# Tuning a nanobody against 3-aminobutyryl-CoA ammonia lyase

The starting design is a nanobody that sits across a helix, a strand and both chain ends of its target, 3-aminobutyryl-CoA ammonia lyase from Eubacteriales. All structures and binding effects here are predicted by computation, not measured.

Target sequence: MSEQSVTFRYRMSDRDVFYGGGVVNGARSITLANEAANRLMAKVFQNTGHCIEVRKVRLYEPCFAGDYMEFMARVRKMEGNRAVLEVRSFKIIEVPENPPYPSSIDVLPEPLLSTVVQFVYETY

Starting nanobody: EVQLVESGGGLVQAGGSLRLSCVASGITVSSSPLAWYRQPPGNERDWVATISGDFTVYADSVKGRFTVSRDNAKNTLYLQMNSLEPEDTATYYCWDFKNRIWGQGTLVTVSS

Here is the predicted structure of the unmutated complex.
């Protein structure tokens, strides 16, 4: 029996960068995590519902423009009629610091945990 | 009027199996987000599993032991419970998220 989740991948771009040095804004990472949560709500409840709380935000590995991220959302539990969703994001491909070519990338040997967020949604 | 009627509860020995049924009327089981909850004696209702379309989600405590399914022709939701433990003793309810309707419940008692 396999666990049910929603997963999508996203390539960080220069538009996702707020500060110098190419680092993606943590708020942008949370926004993308919320998109995964909305997709999960649509799949499980046939309604995106309303997000009423954001909990347990942890920002681990930073991301940079050009990095490929994977966002995975799952239902952690129900609190009455409210769904507690957990989204984890991982860096899976990165742009090398000193690329020998403009299109150079490094496939990471293991995904690096970047963001963990819990969202609480009112279902109906 | 939406109604949900659970059945199939009873006494079972630890390690045993039981299948619960939830017959729905006023909704179409195949197109409704539905769930099983349970209320252990003296405790609050706990979520067990949700089914919506092809998507199924289980509480950690029942993963691998419980399976939710549907029979669309009978407009019925099922909960197959295997490897039952005394901690699974509870009244089991089906729930319609959209209409916020509970069934009346069916008691499952697991003896050691």
């Amino acid at each position: 029996m396999s666990e049910q989740s929603v997963t999508f991948r996203y390539r960080m771009s220069d538009r996702d960068v707020f500060y110098g040095g190419g680092v993606v804004n943590g708020a942008r990472s949370i926004t993308l995590a919320n998109e995964a949560a909305n997709r999960l709500m649509a799949k499980v409840f046939q309604n995106t519902g309303h997000c009423i709380e954001v909990r347990k935000v942890r920002l681990y590995e930073p991301c940079f423009a050009g990095d490929y991220m994977e966002f995975m959302a799952r239902v952690r539990k129900m609190e009455g009629n409210r769904a507690v969703l957990e989204v984890r994001s991982f860096k899976i491909i990165e742009v090398p610091e000193n690329p020998p070519y403009p299109s150079s990338i490094d496939v990471l040997p293991e995904p690096l945990l970047s963001t963990v967020v819990q969202f609480v949604y009112e279902t109906y | 009027e939406v109604q949900l009627v659970e059945s199939g509860g009873g006494l079972v020995q630890a390690g045993g199996s039981l299948r619960l049924s939830c017959v729905a009327s006023g909704i179409t089981v195949s197109s409704s987000p539905l769930a099983w909850y349970r209320q252990p004696p003296g405790n609050e209702r706990d979520w067990v599993a949700t089914i919506s379309g092809d998507f199924t989600v289980y509480a950690d405590s029942v993963k691998g032991r419980f399976t939710v399914s549907r029979d669309n022709a009978k407009n019925t939701l099922y909960l197959q419970m295997n490897s039952l433990e005394p901690e699974d003793t509870a009244t089991y309810y089906c729930w319609d998220f959209k209409n916020r309707i509970w069934g009346q419940g069916t008691l499952v008692t697991v003896s050691s």

Residues are numbered sequentially along each chain, without an antibody numbering scheme. Of the nanobody's three binding loops, CDR2 has the broadest reach: Ser52 hydrogen bonds to the end of the target helix, Phe55 lies between that helix and the target's N-terminal segment, and Val57 meets target Val75. Pro33 in CDR1 and Phe97 in CDR3 both rest against target Phe45, while the nanobody's framework Trp47 covers target Lys77 and Met78.

## 1. Thr56 to Ala and Tyr58 to Ile

Problem: What happens when two CDR2 side chains get smaller?

Solution: Thr56 to Ala with Tyr58 to Ile is predicted to strengthen binding greatly, and the pair becomes the current lead. Position 56 only grazes target Gln4 either way, and Ile58 has less contact with target Met1 than the tyrosine does. Elsewhere, binder Trp47, Thr50 and Lys63 gain packing against target Val75, Val44 and Glu3, respectively. The nanobody may be settling more snugly overall, though neither replacement can be credited alone.

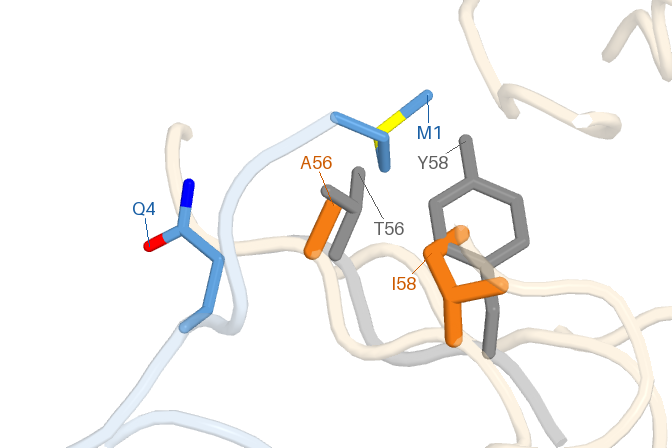
Thr56 to Ala and Tyr58 to Ile, with old side chains gray, new ones orange, and target Met1 and Gln4 blue. These views use one predicted model apiece and draw its polar contacts as dashes; some don't hold up in repeat predictions, and the text doesn't count them.

## 2. Phe97 to Trp

Problem: How does a larger aromatic ring fare in CDR3?

Solution: Phe97 to Trp is predicted to strengthen binding and is carried forward. Tryptophan keeps the contacts with target Phe45, Met78 and Tyr124 and also reaches target Asn81. Its double ring probably covers this largely hydrophobic patch more fully. Nearby, binder Pro33 trades contact with target Tyr124 for target Gln46.

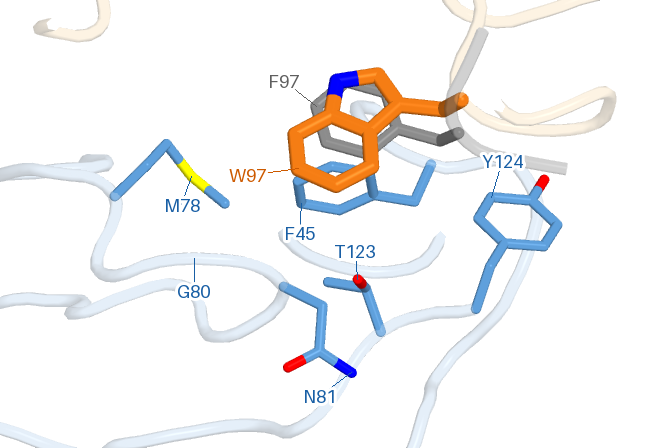
Phe97 to Trp among target Phe45, Met78, Asn81 and Tyr124.

## 3. Ser52 to His and Gly53 to Ser

Problem: What does extra bulk do at the end of the target helix?

Solution: Together, Ser52 to His and Gly53 to Ser are predicted to weaken binding sharply. In the current lead, Ser52 hydrogen bonds to the backbone of target Lys43 and Val44 and to target Gln46, which Gly53 just brushes. The variant cannot be placed reliably. Histidine may be too large for serine's niche, but losing glycine's flexibility could also matter.

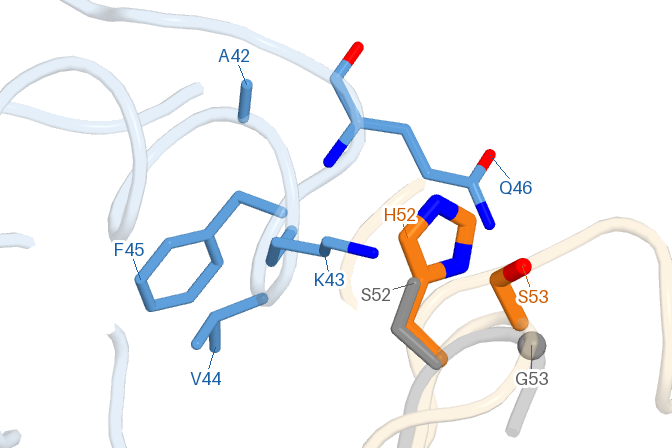
Ser52 to His and Gly53 to Ser, overlaid on the earlier pose beside target Lys43, Val44 and Gln46.

## 4. Val57 to Ala

Problem: What follows from trimming a small hydrophobic side chain?

Solution: Val57 to Ala is predicted to weaken binding greatly. Valine spans target Val44 and Val75, linking helix and strand, whereas alanine reaches only the latter. Binder Trp97 also loses target Asn81. A new backbone hydrogen bond from binder Ser31 to target Gln46 apparently cannot make up for the lost packing.

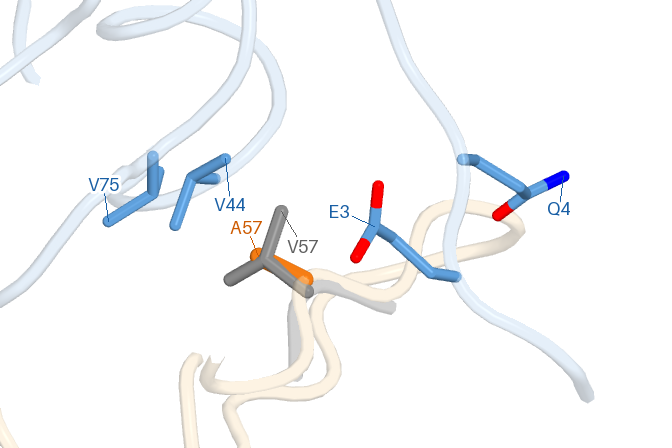
Val57 to Ala with target Val44 and Val75.

## 5. Ser52 to Asp and Ala56 to Pro

Problem: How does CDR2 respond to an acid and a proline?

Solution: Predicted binding weakens steeply with Ser52 to Asp and Ala56 to Pro, and no dependable pose emerges. In the current lead, Ala56 lies against target Met1 and hydrogen bonds through its backbone to target Gln4. Proline lacks a backbone NH and could disrupt that pairing, while charged aspartate cannot donate hydrogen bonds as serine does. Either could be responsible.

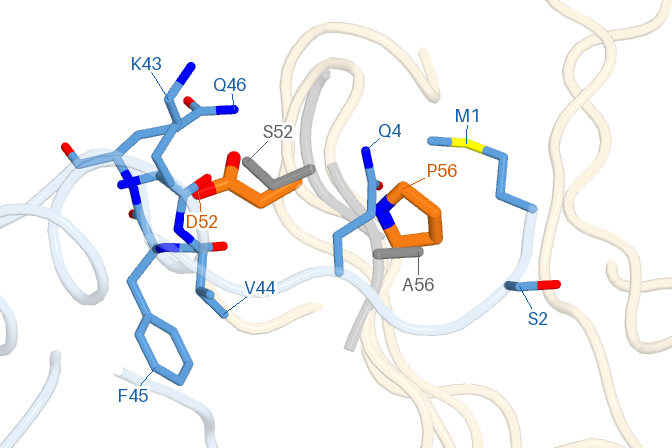
Ser52 to Asp and Ala56 to Pro, superimposed on the earlier pose near target Met1, Gln4, Lys43 and Val44.

## 6. Asp54 to Gly and Ala56 to Thr

Problem: What comes of changing two residues facing the target's N-terminus?

Solution: Asp54 to Gly with Ala56 to Thr is predicted to weaken binding substantially. Position 54 makes only glancing contact before and after. Thr56 hydrogen bonds to the backbone of target Ser2 in place of alanine's bonds to target Gln4, and binder Ile58 loses its packing against target Ser2 and Glu3. This suggests a poorer alignment with the N-terminal segment, to which a more flexible Gly54 may contribute.

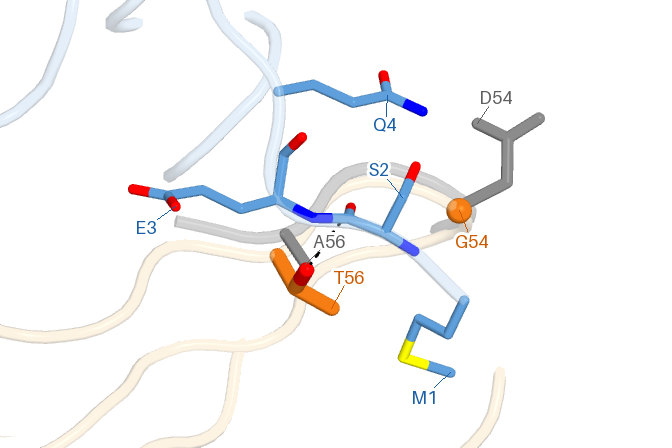
Asp54 to Gly and Ala56 to Thr alongside target Met1 through Gln4.

## 7. Pro33 to Ala

Problem: What is the effect of removing the proline ring in CDR1?

Solution: Pro33 to Ala is predicted to weaken binding severely. Proline nestles against target Phe45 and Gln46, and with alanine the nanobody's placement becomes uncertain. The ring plausibly supplies both a packing surface and a backbone restraint that shapes the loop.

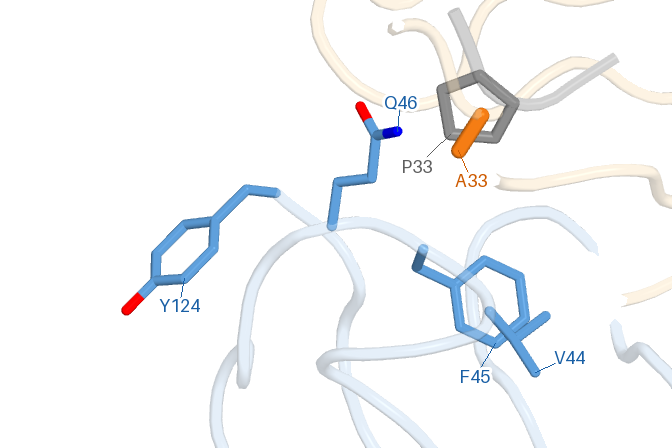
Pro33 to Ala near target Phe45, Gln46 and Tyr124.

## 8. Phe55 to Asp

Problem: How does a negative charge fare near target Lys43?

Solution: Phe55 to Asp brings a large predicted weakening of binding. Phenylalanine touches target Gln4, Ser5 and Val6 as well as the target helix at Leu40, Lys43 and Val44. The aspartate variant has no well-defined pose. Despite the nearby lysine, a short, charged group is probably a poor match for this partly hydrophobic site.

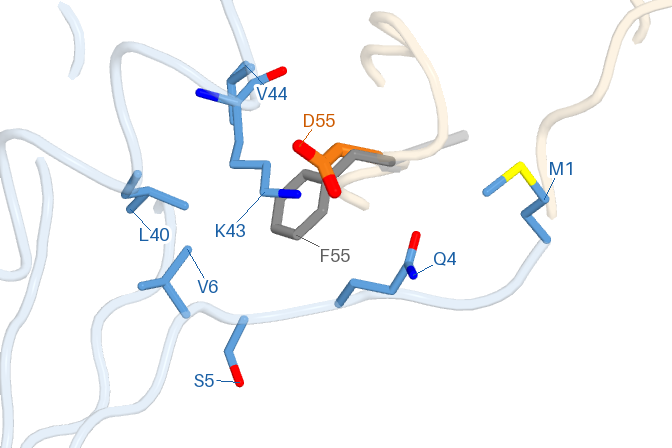
Phe55 to Asp, laid onto the earlier pose among target Val6, Leu40, Lys43 and Val44.

## 9. Phe55 to Tyr

Problem: What if the ring stays and gains a hydroxyl?

Solution: Phe55 to Tyr is also predicted to weaken binding greatly. Phenylalanine's broad packing gives way to a complex too uncertain to read contacts from. The site may lack room for the hydroxyl, or bury it without a hydrogen bond partner. Being aromatic is evidently not enough here.

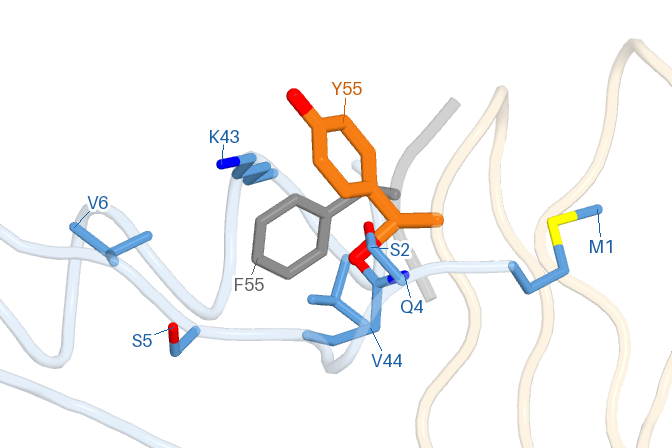
Phe55 to Tyr beside target Gln4, Val6, Lys43 and Val44.

## 10. Trp97 to Leu

Problem: How does an aliphatic side chain compare at position 97?

Solution: Trp97 to Leu is predicted to weaken binding. Leucine only skims target Phe45, Met78, Asn81 and Tyr124, where tryptophan packs closely. Binder Pro33 also slips from target Phe45 and Gln46 toward target Tyr124. New contacts, including a hydrogen bond from binder Tyr37 to the backbone of target Gly80, seem insufficient to replace the broad ring.

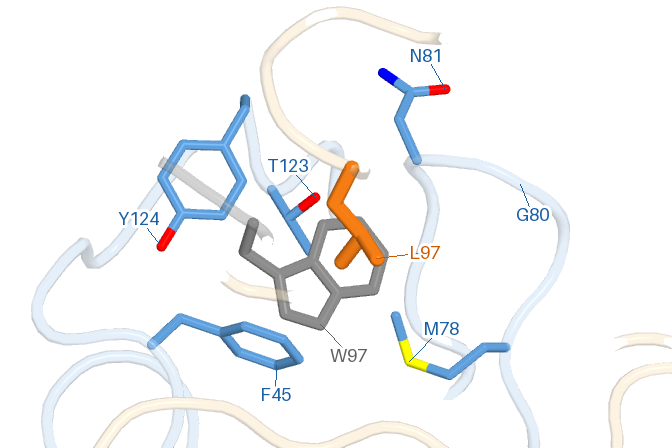
Trp97 to Leu facing target Phe45, Met78, Asn81 and Tyr124.

## 11. Ser32 to Thr and Asp54 to Met

Problem: What do replacements at the rim of the interface do?

Solution: Binding is predicted to weaken sharply with Ser32 to Thr and Asp54 to Met. Ser32 merely brushes target Gln46, as Asp54 does target Met1 and Gln4, and the variant finds no reliable placement. These light contacts do not explain so large an effect.

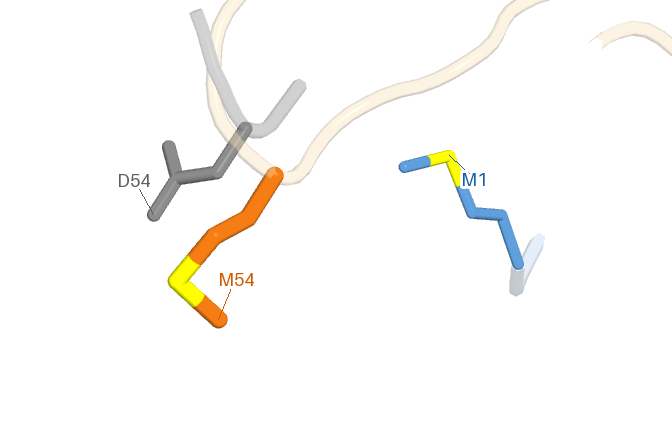
Asp54 to Met near target Met1.

## 12. Lys98 to His

Problem: How does a compact ring compare with a long, flexible chain in CDR3?

Solution: Lys98 to His is predicted to weaken binding greatly. Lysine hydrogen bonds to target Gln46 and lies against both it and target Tyr124, while histidine only grazes target Phe45 and Gln46. Binder Thr50, Ile51 and Phe55 lose some packing too. Lysine's reach likely lets it serve both partners at once.

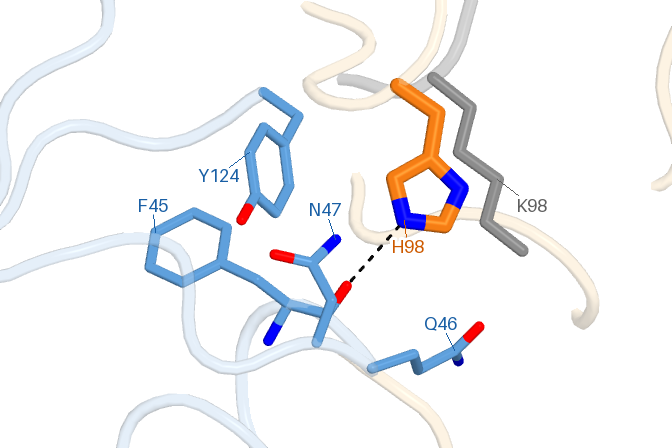
Lys98 to His with target Phe45, Gln46 and Tyr124.

## 13. Phe55 to Ser and Trp97 to Tyr

Problem: What happens when both of these aromatic positions change together?

Solution: The combination of Phe55 to Ser and Trp97 to Tyr is predicted to weaken binding. Ser55 keeps target Gln4 and Val44 and hydrogen bonds to the backbone of target Lys43, but gives up target Ser5, Val6 and Leu40. Tyr97 retains tryptophan's partners. Serine's small size and new bond might explain why the loss is milder than with aspartate or tyrosine at 55, though the two replacements cannot be separated.

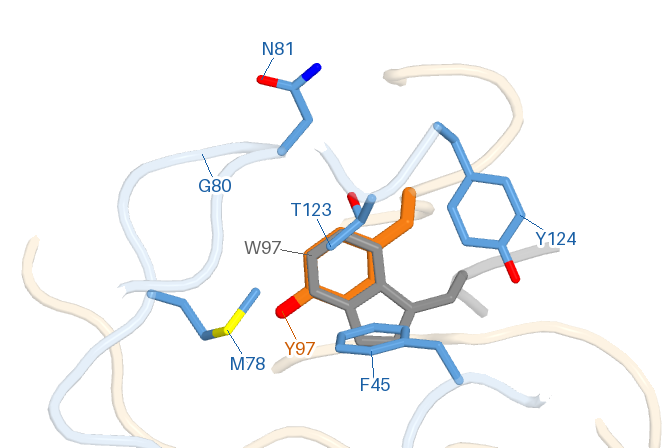
Trp97 to Tyr among target Phe45, Met78, Asn81 and Tyr124.

## 14. Ser52 to Asn and Asp54 to Asn

Problem: What do two neutral amides do in CDR2?

Solution: Ser52 to Asn with Asp54 to Asn is predicted to strengthen binding, and both join the current lead. Asn52 keeps hydrogen bonds to target Gln46 and the target Lys43 backbone, loses the one to target Val44, and adds packing against target Gln46. Position 54 goes from glancing contact to a backbone hydrogen bond with target Gln4. The gain could come from either new contact or from removing aspartate's charge.

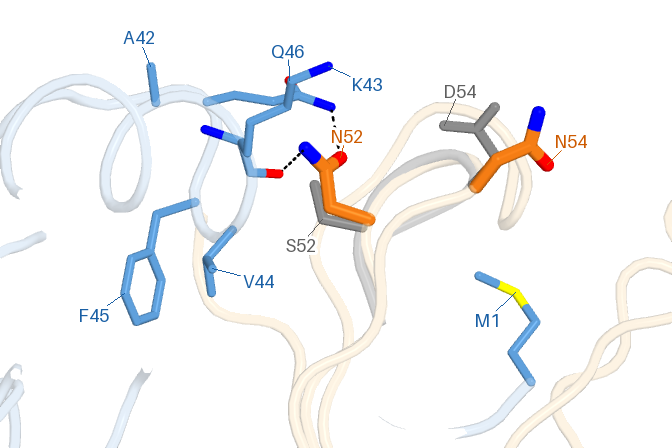
Ser52 to Asn and Asp54 to Asn beside target Met1, Lys43, Val44 and Gln46.

## 15. Asn52 to Val

Problem: How does a hydrophobic residue fare at position 52?

Solution: Asn52 to Val is predicted to weaken binding severely, leaving no trustworthy pose. Valine's side chain cannot reproduce asparagine's hydrogen bonds to target Lys43 and Gln46. Helix ends often expose backbone carbonyls, so this spot probably needs a compact donor such as serine or asparagine.

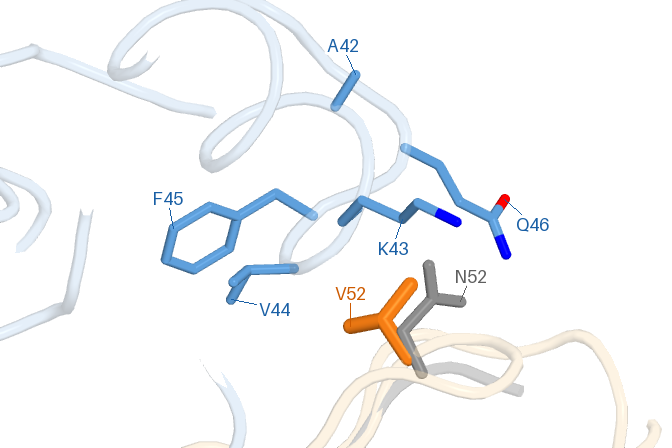
Asn52 to Val, overlaid on the earlier pose near target Lys43, Val44 and Gln46.

## 16. Arg100 to Lys

Problem: Does the kind of positive side chain matter at the target's C-terminus?

Solution: Arg100 to Lys is predicted to leave binding essentially unchanged, and the current lead keeps arginine. A hydrogen bond to the backbone of target Tyr124 gives way to packing against the same residue. Either long, basic side chain appears to serve.

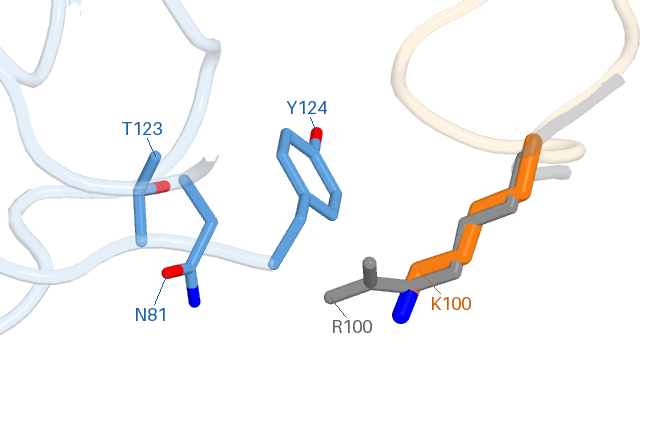
Arg100 to Lys with target Asn81, Thr123 and Tyr124.

## 17. Asn52 to His and Phe55 to Asp

Problem: How do histidine and aspartate behave together along the target helix?

Solution: Pairing Asn52 to His with Phe55 to Asp is predicted to weaken binding greatly. Asparagine's hydrogen bonding amide and phenylalanine's ring are both gone, and the complex cannot be modelled with confidence. Asp55 alone has a similar effect in trial 8, so histidine's share is unclear.

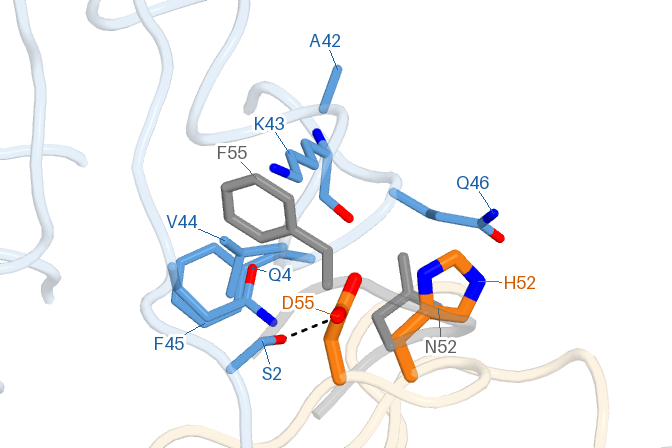
Asn52 to His and Phe55 to Asp near target Gln4, Lys43, Val44 and Gln46.

## 18. Gly53 to Lys and Val57 to Ala

Problem: What if one CDR2 residue grows while another shrinks?

Solution: Much weaker binding is predicted for Gly53 to Lys with Val57 to Ala. Gly53 has no consistent target contact, Val57 bridges target Val44 and Val75, and the variant's pose is unresolved. Ala57 is already costly in trial 4; lysine may also strain the loop, but its effect is not isolated.

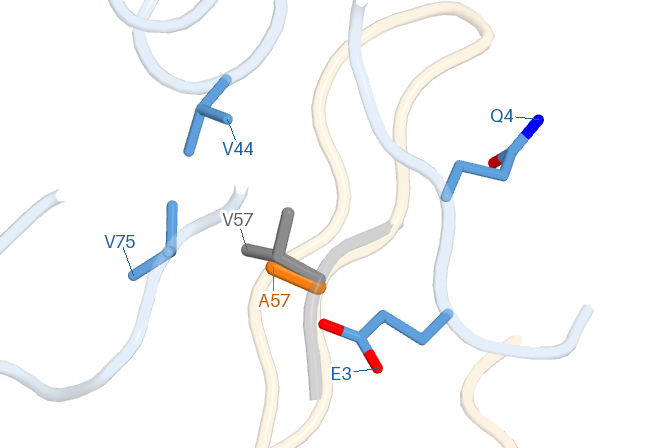
Val57 to Ala, superimposed on the earlier pose with target Val44 and Val75.

## 19. Asn52 to Ser and Phe55 to Tyr

Problem: How does tyrosine at 55 fare with serine restored at 52?

Solution: Asn52 to Ser with Phe55 to Tyr is predicted to weaken binding sharply. Both outgoing residues engage target Lys43 and Val44, and no convincing arrangement takes their place. Since serine works in earlier leads and tyrosine alone is damaging in trial 9, Tyr55 is the likelier cause.

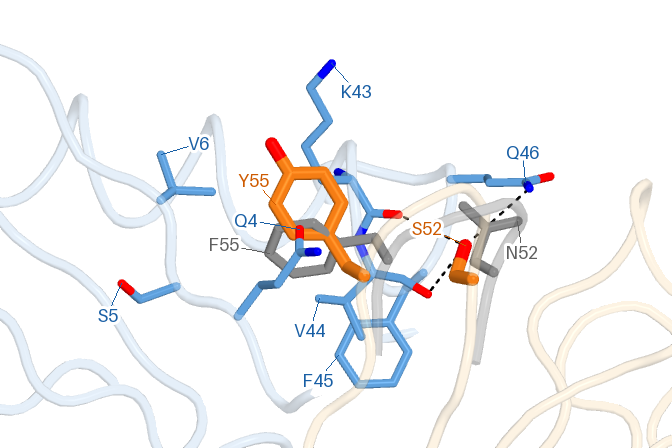
Asn52 to Ser and Phe55 to Tyr among target Gln4, Val6, Lys43, Val44 and Gln46.

## What this target wants from a binder

The best design is the lead from trial 14, which carries Ser52 to Asn, Asp54 to Asn, Thr56 to Ala, Tyr58 to Ile and Phe97 to Trp. Its interface is modelled with confidence, and it is predicted to bind far more strongly than the starting nanobody.

Final nanobody: EVQLVESGGGLVQAGGSLRLSCVASGITVSSSPLAWYRQPPGNERDWVATINGNFAVIADSVKGRFTVSRDNAKNTLYLQMNSLEPEDTATYYCWDWKNRIWGQGTLVTVSS

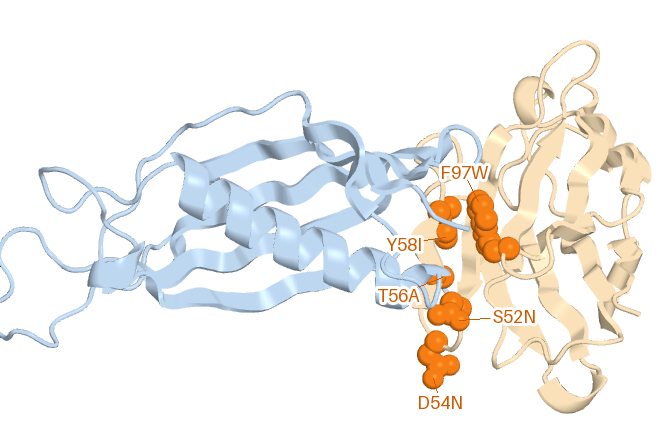
The whole final complex, with the target pale blue, the binder pale orange and side chains that differ from the start as orange spheres.

The predictions favor closely fitted hydrophobic side chains around the target helix. On the binder, that means phenylalanine at 55 between the helix and the N-terminal segment, valine at 57 across target Val44 and Val75, proline at 33 against target Phe45, and tryptophan at 97 over target Phe45, Met78 and Tyr124.

Around this core, they favor a compact, neutral hydrogen bond donor at binder position 52, with asparagine at both 52 and 54 the best pairing tried. Ala56 with Ile58 suits the target's N-terminal segment, lysine at 98 reaches target Gln46 and Tyr124, and position 100 accepts arginine or lysine.

The predictions argue against shrinking the binder's side chains at 33 and 57, putting leucine at 97 or histidine at 98, removing the donor at 52, and placing an acid or even a tyrosine at 55.